# Minibinder mutations against a phage related protein from Bacillales

Target sequence: MFIIQNIETEFYLKHNGSESLEHPYIEVACPGDAEAFSSLKHAKYAVTWYCDMFKKWRIIDVYEGKSYVKNKIFEFVLEEAM

Starting binder: SRFFRSLGSSAEAVEILRELLRLVRESGVIRNIAQYIEYMERNPESEEFEAIYDAVYRRLMEAIRAQQ

In silico complex, binder last:
């Protein structure tokens, strides 16, 4: 299970329901309310095409306790655990 | 392709993507794609310029095909 976090605000992406295709995701404080992605591939796609590219995002593997961050615009790497 | 990345060539790439973006009606991706294109325009010498062009072009074509 993967969730997406704005690194600066520490808020999480949540699906905006069916209200607007222009803003399919909003940011929420509670990780329990975050959109859960079934795979790293789906989470990467969401960051790439629906998250503000001028902000920094972290993909969190909730079960494995690992996180991924961009090192290039289209490349994600394992974030060091410290 | 990258050996022809002069300012004129990079400007043509940016204009191609902007023309394609005008055809897209799926609003959820328009802002992000506009951001990628703006980045390319401001950074024509970026080592990632060609990779961004290719990815954005494919994403735009996907969106346009989905509308047909």
């Amino acid at each position: 299970m993967f969730i997406i976090q704005n690194i600066e605000t520490e808020f999480y992406l949540k699906h905006n329901g069916s209200e607007s295709l222009e803003h399919p995701y909003i940011e929420v404080a509670c990780p329990g309310d975050a959109e859960a992605f079934s795979s790293l591939k789906h989470a990467k796609y969401a960051v790439t095409w629906y998250c503000d590219m001028f902000k920094k995002w972290r993909i969190i593997d909730v079960y494995e306790g690992k996180s991924y961050v961009k090192n290039k615009i289209f490349e994600f790497v394992l974030e060091e655990a410290m | 392709s990258r050996f022809f990345r002069s300012l004129g060539s990079s400007a043509e790439a940016v204009e191609i993507l902007r023309e394609l973006l005008r055809l897209v009606r799926e609003s959820g991706v328009i802002r992000n794609i506009a951001q990628y294109i703006e980045y390319m325009e401001r950074n024509p010498e970026s080592e990632e310029f060609e990779a961004i062009y290719d990815a954005v072009y494919r994403r735009l074509m996907e969106a346009i095909r989905a509308q047909q």

All structures and binding effects here are model predictions, so experiments might show something different.

## The surface around target Trp49, Ile73 and Phe74

Q: Trial 1 introduces Glu48Phe and Arg59Asp into helix 4 of the starting binder, the first parent. How does it fare?

A: It ranks far worse. In the parent, Glu48 lies against target Lys72 and Ile73 and hydrogen-bonds to the Ile73 backbone, while Arg59 hydrogen-bonds to target Tyr45 and Tyr50 and rests on Trp49. The variant has no reliable pose. Phenylalanine's side chain cannot supply that backbone bond, and aspartate shortens position 59 and reverses its charge, so either could be responsible.

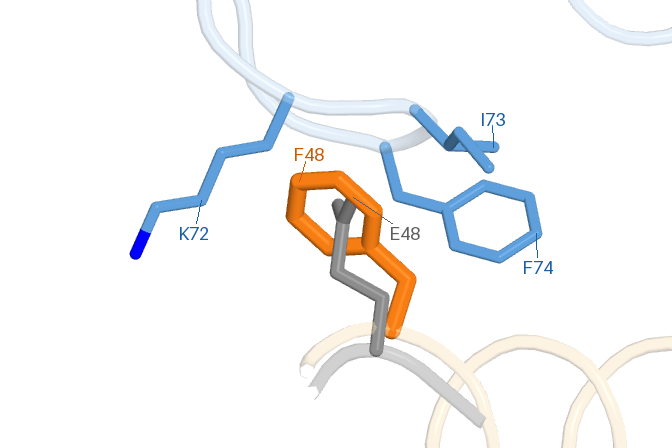
Glu48Phe beside target Lys72, Ile73 and Phe74, with the old side chain gray, the new one orange and target residues blue. In every panel, a dashed line is a polar contact in that particular model; the text counts only contacts that most of the models share.

Q: What do Tyr39Ile and Ala51Trp do in trial 2?

A: They are predicted to be very damaging. Tyr39, in helix 3, covers target Met53 and Ile73, whereas Ala51, in helix 4, only grazes target Phe74. The variant cannot be placed with confidence, perhaps because the tyrosine ring is gone or because tryptophan crowds the interface.

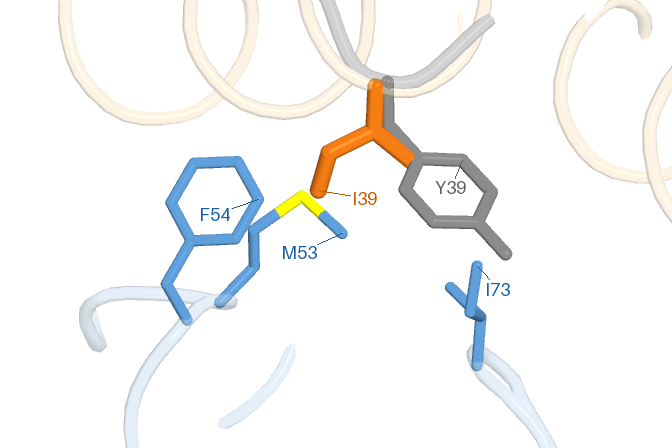
Tyr39Ile laid onto the parent's pose, near target Met53, Phe54 and Ile73.

Q: Trial 3 combines Glu48Met, Ile52Leu and Ala55Phe. What is the effect?

A: The predicted effect is strongly negative. These helix 4 positions face the target stretch from Lys72 to Phe74, with Ile52 and Ala55 both meeting Phe74. No dependable pose emerges, suggesting that shape or polar bonding matters here as well as hydrophobicity.

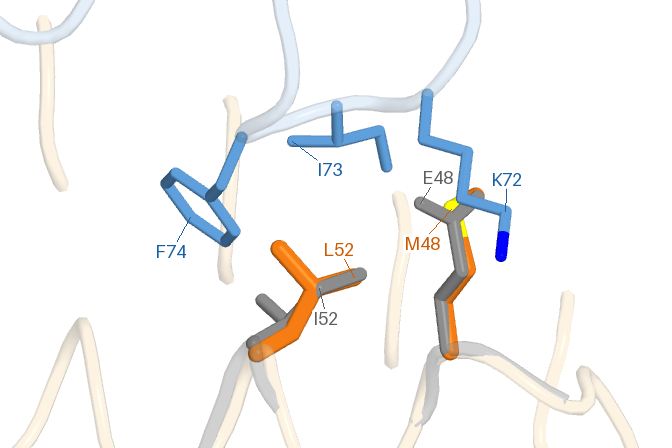
Glu48Met and Ile52Leu laid onto the parent's pose, near target Lys72, Ile73 and Phe74.

Q: How does trial 4, with Ser27His and Ile33Met, compare?

A: It underperforms badly in silico. In helix 3, Ser27 hydrogen-bonds to the backbone of target Glu22, and Ile33 sits against target Trp49. His27 finds no lasting partner, and Met33 merely brushes target Thr48 and Trp49. The binder shifts, losing the contacts of Glu26, Val29 and Tyr36 with target Tyr50, Trp49 and Phe74, respectively. The longer side chains may not fit the original arrangement.

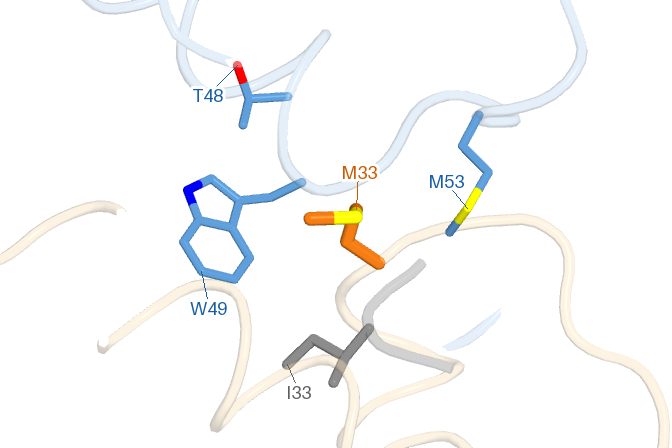
Ile33Met near target Thr48, Trp49 and Met53.

Q: What follows from Tyr39Leu and Ile52Val in trial 5?

A: The variant ranks far worse. The parent's Tyr39 and Ile52 both touch target Ile73, and also reach Met53 and Phe74, respectively. The replacements are hydrophobic but smaller and may leave this patch underfilled, though there is no trustworthy pose to check.

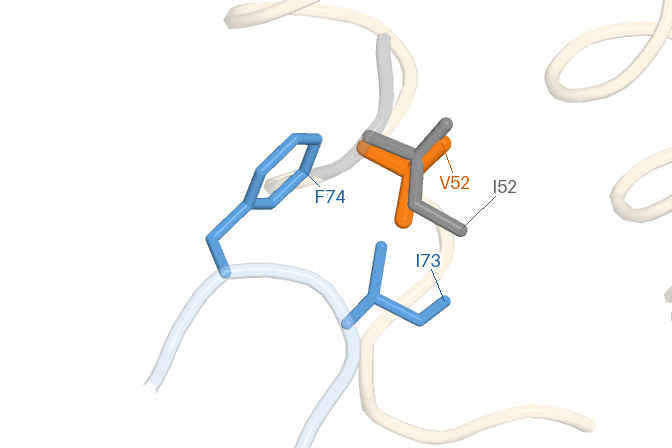
Ile52Val beside target Ile73 and Phe74.

## The region around target Leu21, Pro24 and Tyr50

Q: Where does trial 6, with Gly28Met and Ile52Leu, rank?

A: It ranks worse than the parent. Gly28, early in helix 3, forms a backbone-to-backbone hydrogen bond with target Leu21. Met28 trades this for packing against target Pro24 and Tyr50, and Leu52 still meets target Ile73 and Phe74. Binder Val29 gains contact with target Tyr50, but Glu26 and Arg59 lose their bonds to it, and binder Tyr36 leaves Phe74. The new packing may not repay these losses.

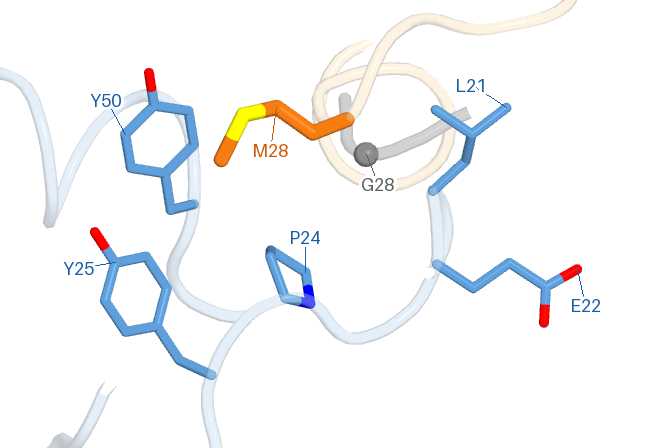
Gly28Met near target Leu21, Pro24 and Tyr50.

Q: Trial 7 pairs Gly28Asp with Tyr36His. What is predicted?

A: A large negative effect. Tyr36, in helix 3, hydrogen-bonds to the backbone of target Thr48 and nestles among Trp49, Met53, Ile73 and Phe74. Histidine keeps only Trp49 and Met53, probably for lack of reach. Asp28 hardly engages target Leu21, Pro24 and Tyr50, which offer a charge little. As in trial 6, target Tyr50 gains binder Val29 but loses its bonds to Glu26 and Arg59, and here Val29 also leaves Trp49.

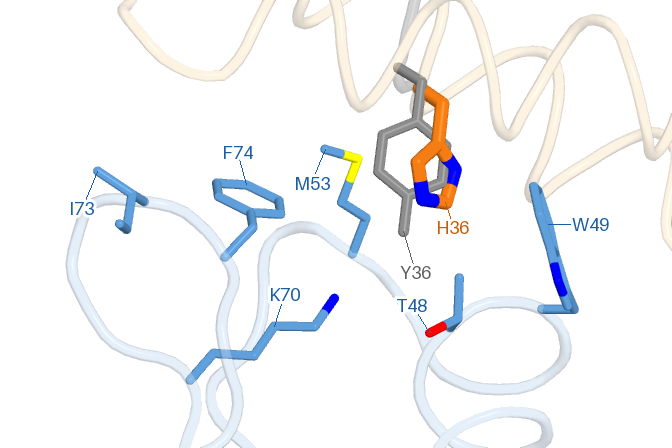
Tyr36His among target Thr48, Trp49, Met53, Ile73 and Phe74.

Q: How do Gly28Ala, Asn32Pro and Ala55Gln fare in trial 8?

A: They are predicted to be advantageous, and all are carried forward in a new parent. Ala28 keeps the backbone bond to target Leu21 while adding contact with Pro24 and Tyr50, and binder Ser27 now also meets Leu21. Pro32, in helix 3, gives up asparagine's bond to the backbone of target Cys51 but stays against Trp49 and Tyr50. Gln55 remains on target Phe74. A methyl group may be just enough to fill the space at position 28, but no mutation can be credited alone.

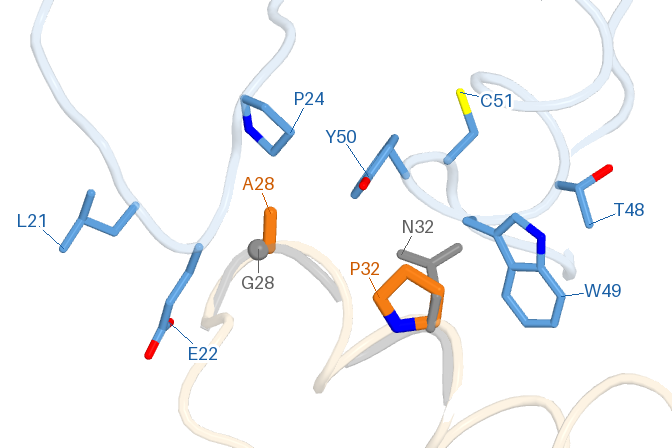
Asn32Pro and Gly28Ala near target Leu21, Pro24, Trp49, Tyr50 and Cys51.

## Target Tyr50 and the Asp52 to Phe54 loop

Q: Trial 9 adds Gln35Lys and Arg59Ile to this parent. What happens?

A: It underperforms by a wide margin in silico. Gln35, in helix 3, lies along target Asp52, Met53 and Phe54, hydrogen-bonding to Asp52 and the Met53 backbone. Lysine could in principle pair with Asp52, but isoleucine cannot replace Arg59's bonds to target Tyr45 and Tyr50. With the variant's placement uncertain, the cause stays open.

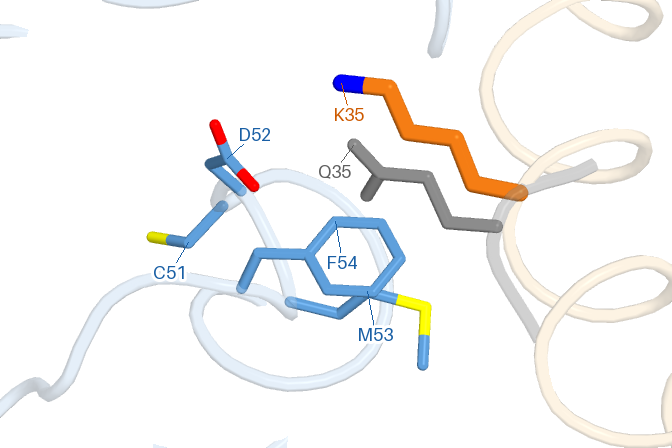
Gln35Lys beside target Asp52, Met53 and Phe54.

Q: What comes of Glu38Leu, Tyr39Glu and Glu48Ser in trial 10?

A: The set is predicted to be severely damaging. Glu38, in helix 3, only skims target Phe54, while Tyr39 and Glu48 both lean on target Ile73. No convincing pose results. Glu39 would bring a charge to a hydrophobic patch, and Ser48 may be too short to reach the Ile73 backbone.

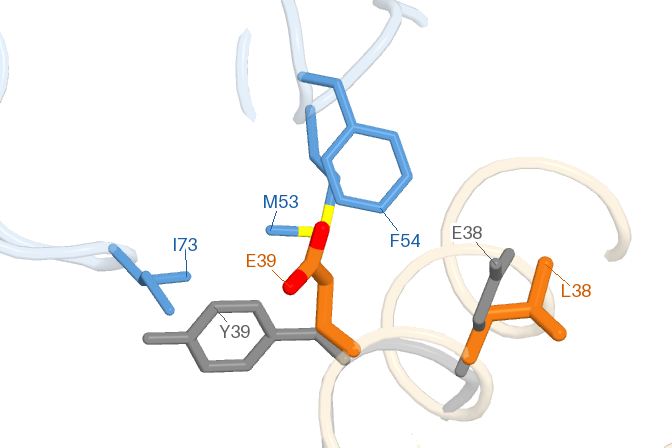
Tyr39Glu and Glu38Leu laid onto the parent's pose, near target Met53, Phe54 and Ile73.

Q: How does trial 11, with Glu26Leu and Glu38Val, turn out?

A: It ranks far worse. Glu26, in a binder loop, hydrogen-bonds to target Tyr50, whereas Leu26 just grazes target Leu21. Position 38 stays at the fringe of target Phe54. Binder Ser27, Ala28 and Val29 lose their packing against target Leu21, Tyr50 and Trp49, respectively, suggesting that the start of helix 3 is unsettled.

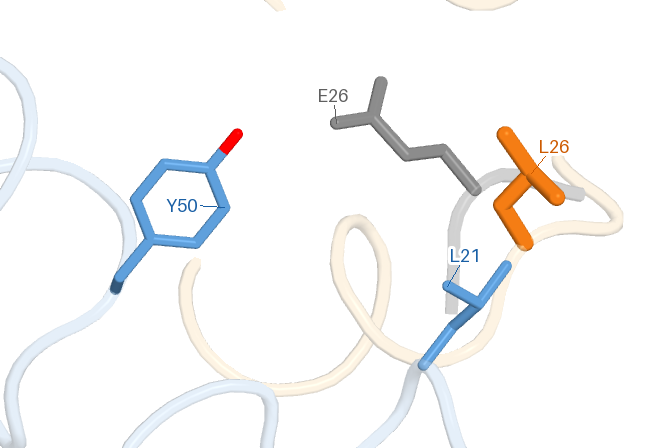
Glu26Leu near target Leu21 and Tyr50.

Q: Trial 12 makes Gln35Arg and Asn43His. How does it compare?

A: It outperforms the parent in silico and replaces it, keeping both mutations. Arg35 exchanges glutamine's hydrogen bonds for a salt bridge with target Asp52 and stays against Phe54. Position 43, in a loop, has no stable target contact before or after, so charge pairing is the likelier explanation, though it is not isolated. Binder Val29 moves from target Trp49 to Tyr50, Pro32 gains target Cys51, and Glu38 settles against Phe54. Binder Glu26 and Ala28 lose their hydrogen bonds, which therefore seem dispensable here.

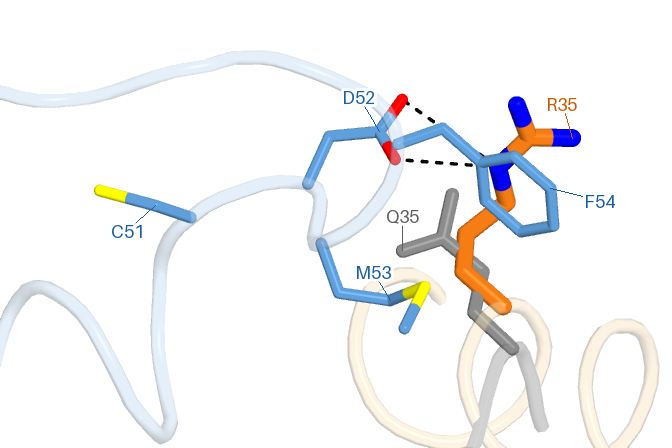
Gln35Arg beside target Asp52, Met53 and Phe54.

## The target helix at Tyr45 and the surrounding loops

Q: What is the effect of Glu38His, Arg59Lys and Glu62Gly in trial 13?

A: The predicted effect is strongly negative. His38 still meets target Phe54, Lys59 retains the bond to target Tyr45 and contact with Trp49, and Gly62 loses only a faint touch on Tyr45. The contacts do not explain the drop, though glycine might destabilize helix 4.

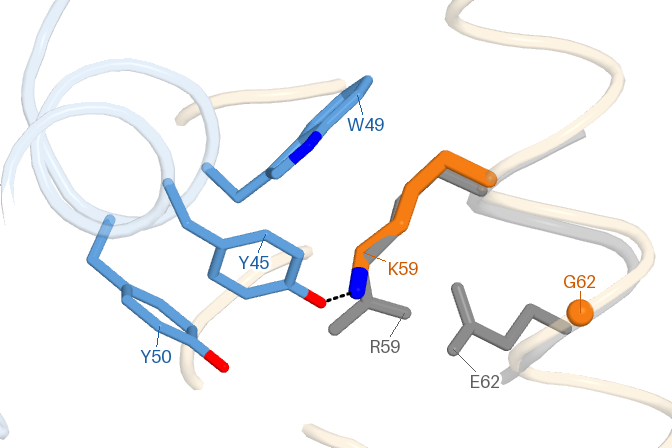
Arg59Lys and Glu62Gly near target Tyr45, Trp49 and Tyr50.

Q: Where do Arg31Asn, Arg35Ile and Ala51Leu place trial 14?

A: It ranks far worse. In the parent, Arg31 rests on target His23, Arg35 pairs with target Asp52, and Ala51 scarcely reaches target Phe74. The variant lacks a reliable pose. Isoleucine cannot form the salt bridge, which is one plausible cause.

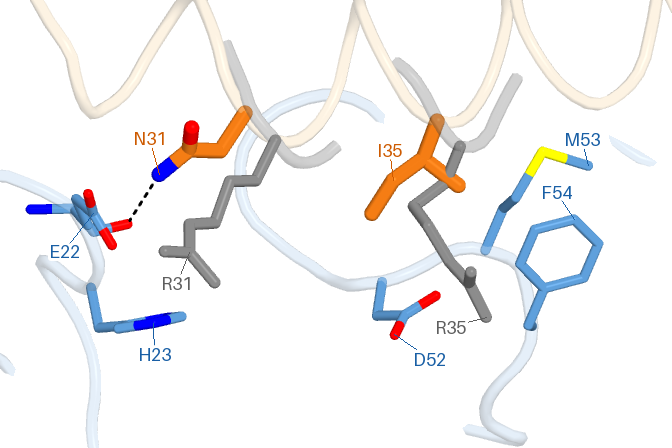
Arg35Ile and Arg31Asn near target His23, Asp52 and Phe54.

Q: What do Val29Trp and Ile52Leu do in trial 15?

A: They are predicted to be very damaging. Trp29 keeps valine's contact with target Tyr50, and Leu52 stays on target Ile73 and Phe74, but binder Tyr36 loses Phe74. That loss also accompanies Ile52Leu in trial 6, hinting that isoleucine's branching supports the packing nearby. Tryptophan's bulk may contribute too.

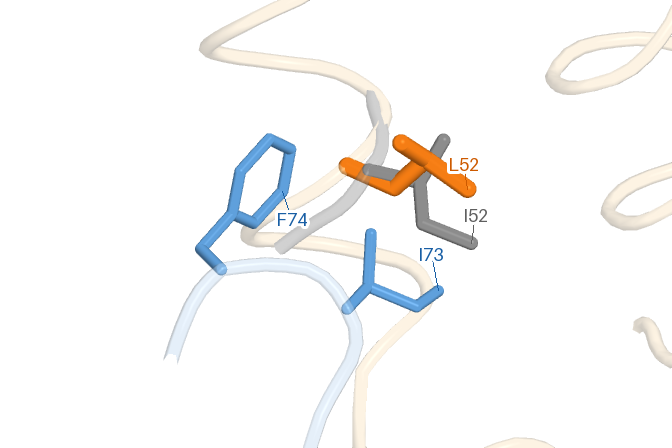
Ile52Leu beside target Ile73 and Phe74.

Q: Trial 16 combines Arg35Tyr, Tyr36Pro and Gln55Leu. How does it fare?

A: It underperforms heavily in silico. The mutations remove the charge facing target Asp52, the ring that bonds to target Thr48, and the glutamine lying against target Trp49 and Phe74. No credible pose is found. Proline is accepted at position 32, but at 36 it sacrifices extensive packing and may distort helix 3.

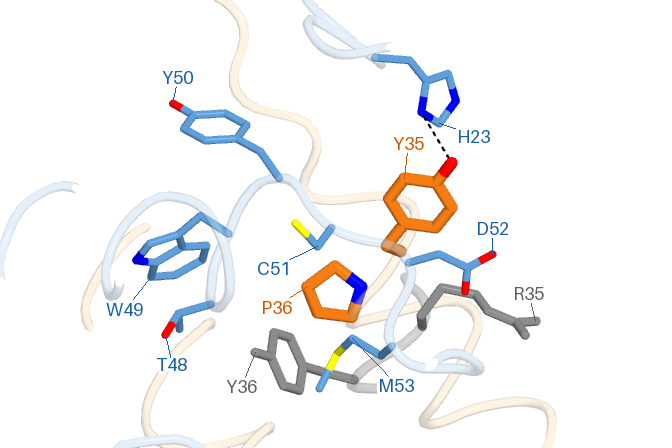
Tyr36Pro and Arg35Tyr near target Thr48, Trp49, Asp52 and Met53.

## The whole interface

The best design comes from trial 12. It carries Gly28Ala, Asn32Pro, Gln35Arg, Asn43His and Ala55Gln, ranks better than the start, and has a confidently predicted interface.

Final binder: SRFFRSLGSSAEAVEILRELLRLVRESAVIRPIARYIEYMERHPESEEFEAIYDQVYRRLMEAIRAQQ

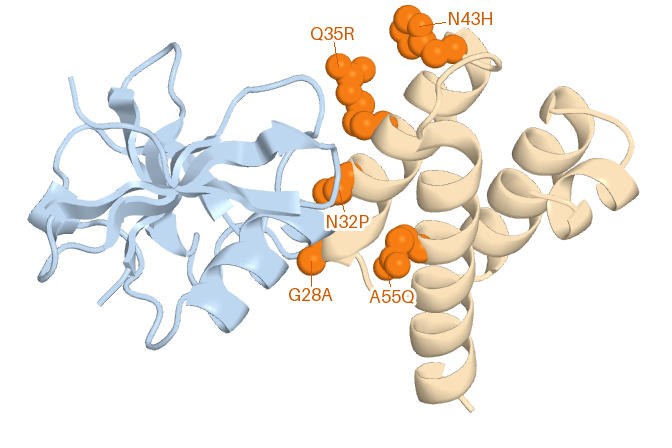
The final complex, with the target pale blue, the binder pale orange and side chains that differ from the start as orange spheres.

The predictions favor an aromatic and hydrophobic center, with binder Ile33, Tyr36, Tyr39 and Ile52 covering target Trp49, Met53, Ile73 and Phe74. Near target Tyr50 they favor compact residues, namely Ala28, Val29 and Pro32. Around these, they prefer long polar side chains: Arg35 for target Asp52, Glu48 for the target Ile73 backbone, Gln55 against target Trp49 and Phe74, and Arg59 for target Tyr45.

They disfavor replacing either tyrosine with something smaller, reshaping Ile52, putting bulk or charge at position 28, and substituting Glu48 or Arg59. Since every trial changes several residues, each of these preferences is inferred from combinations.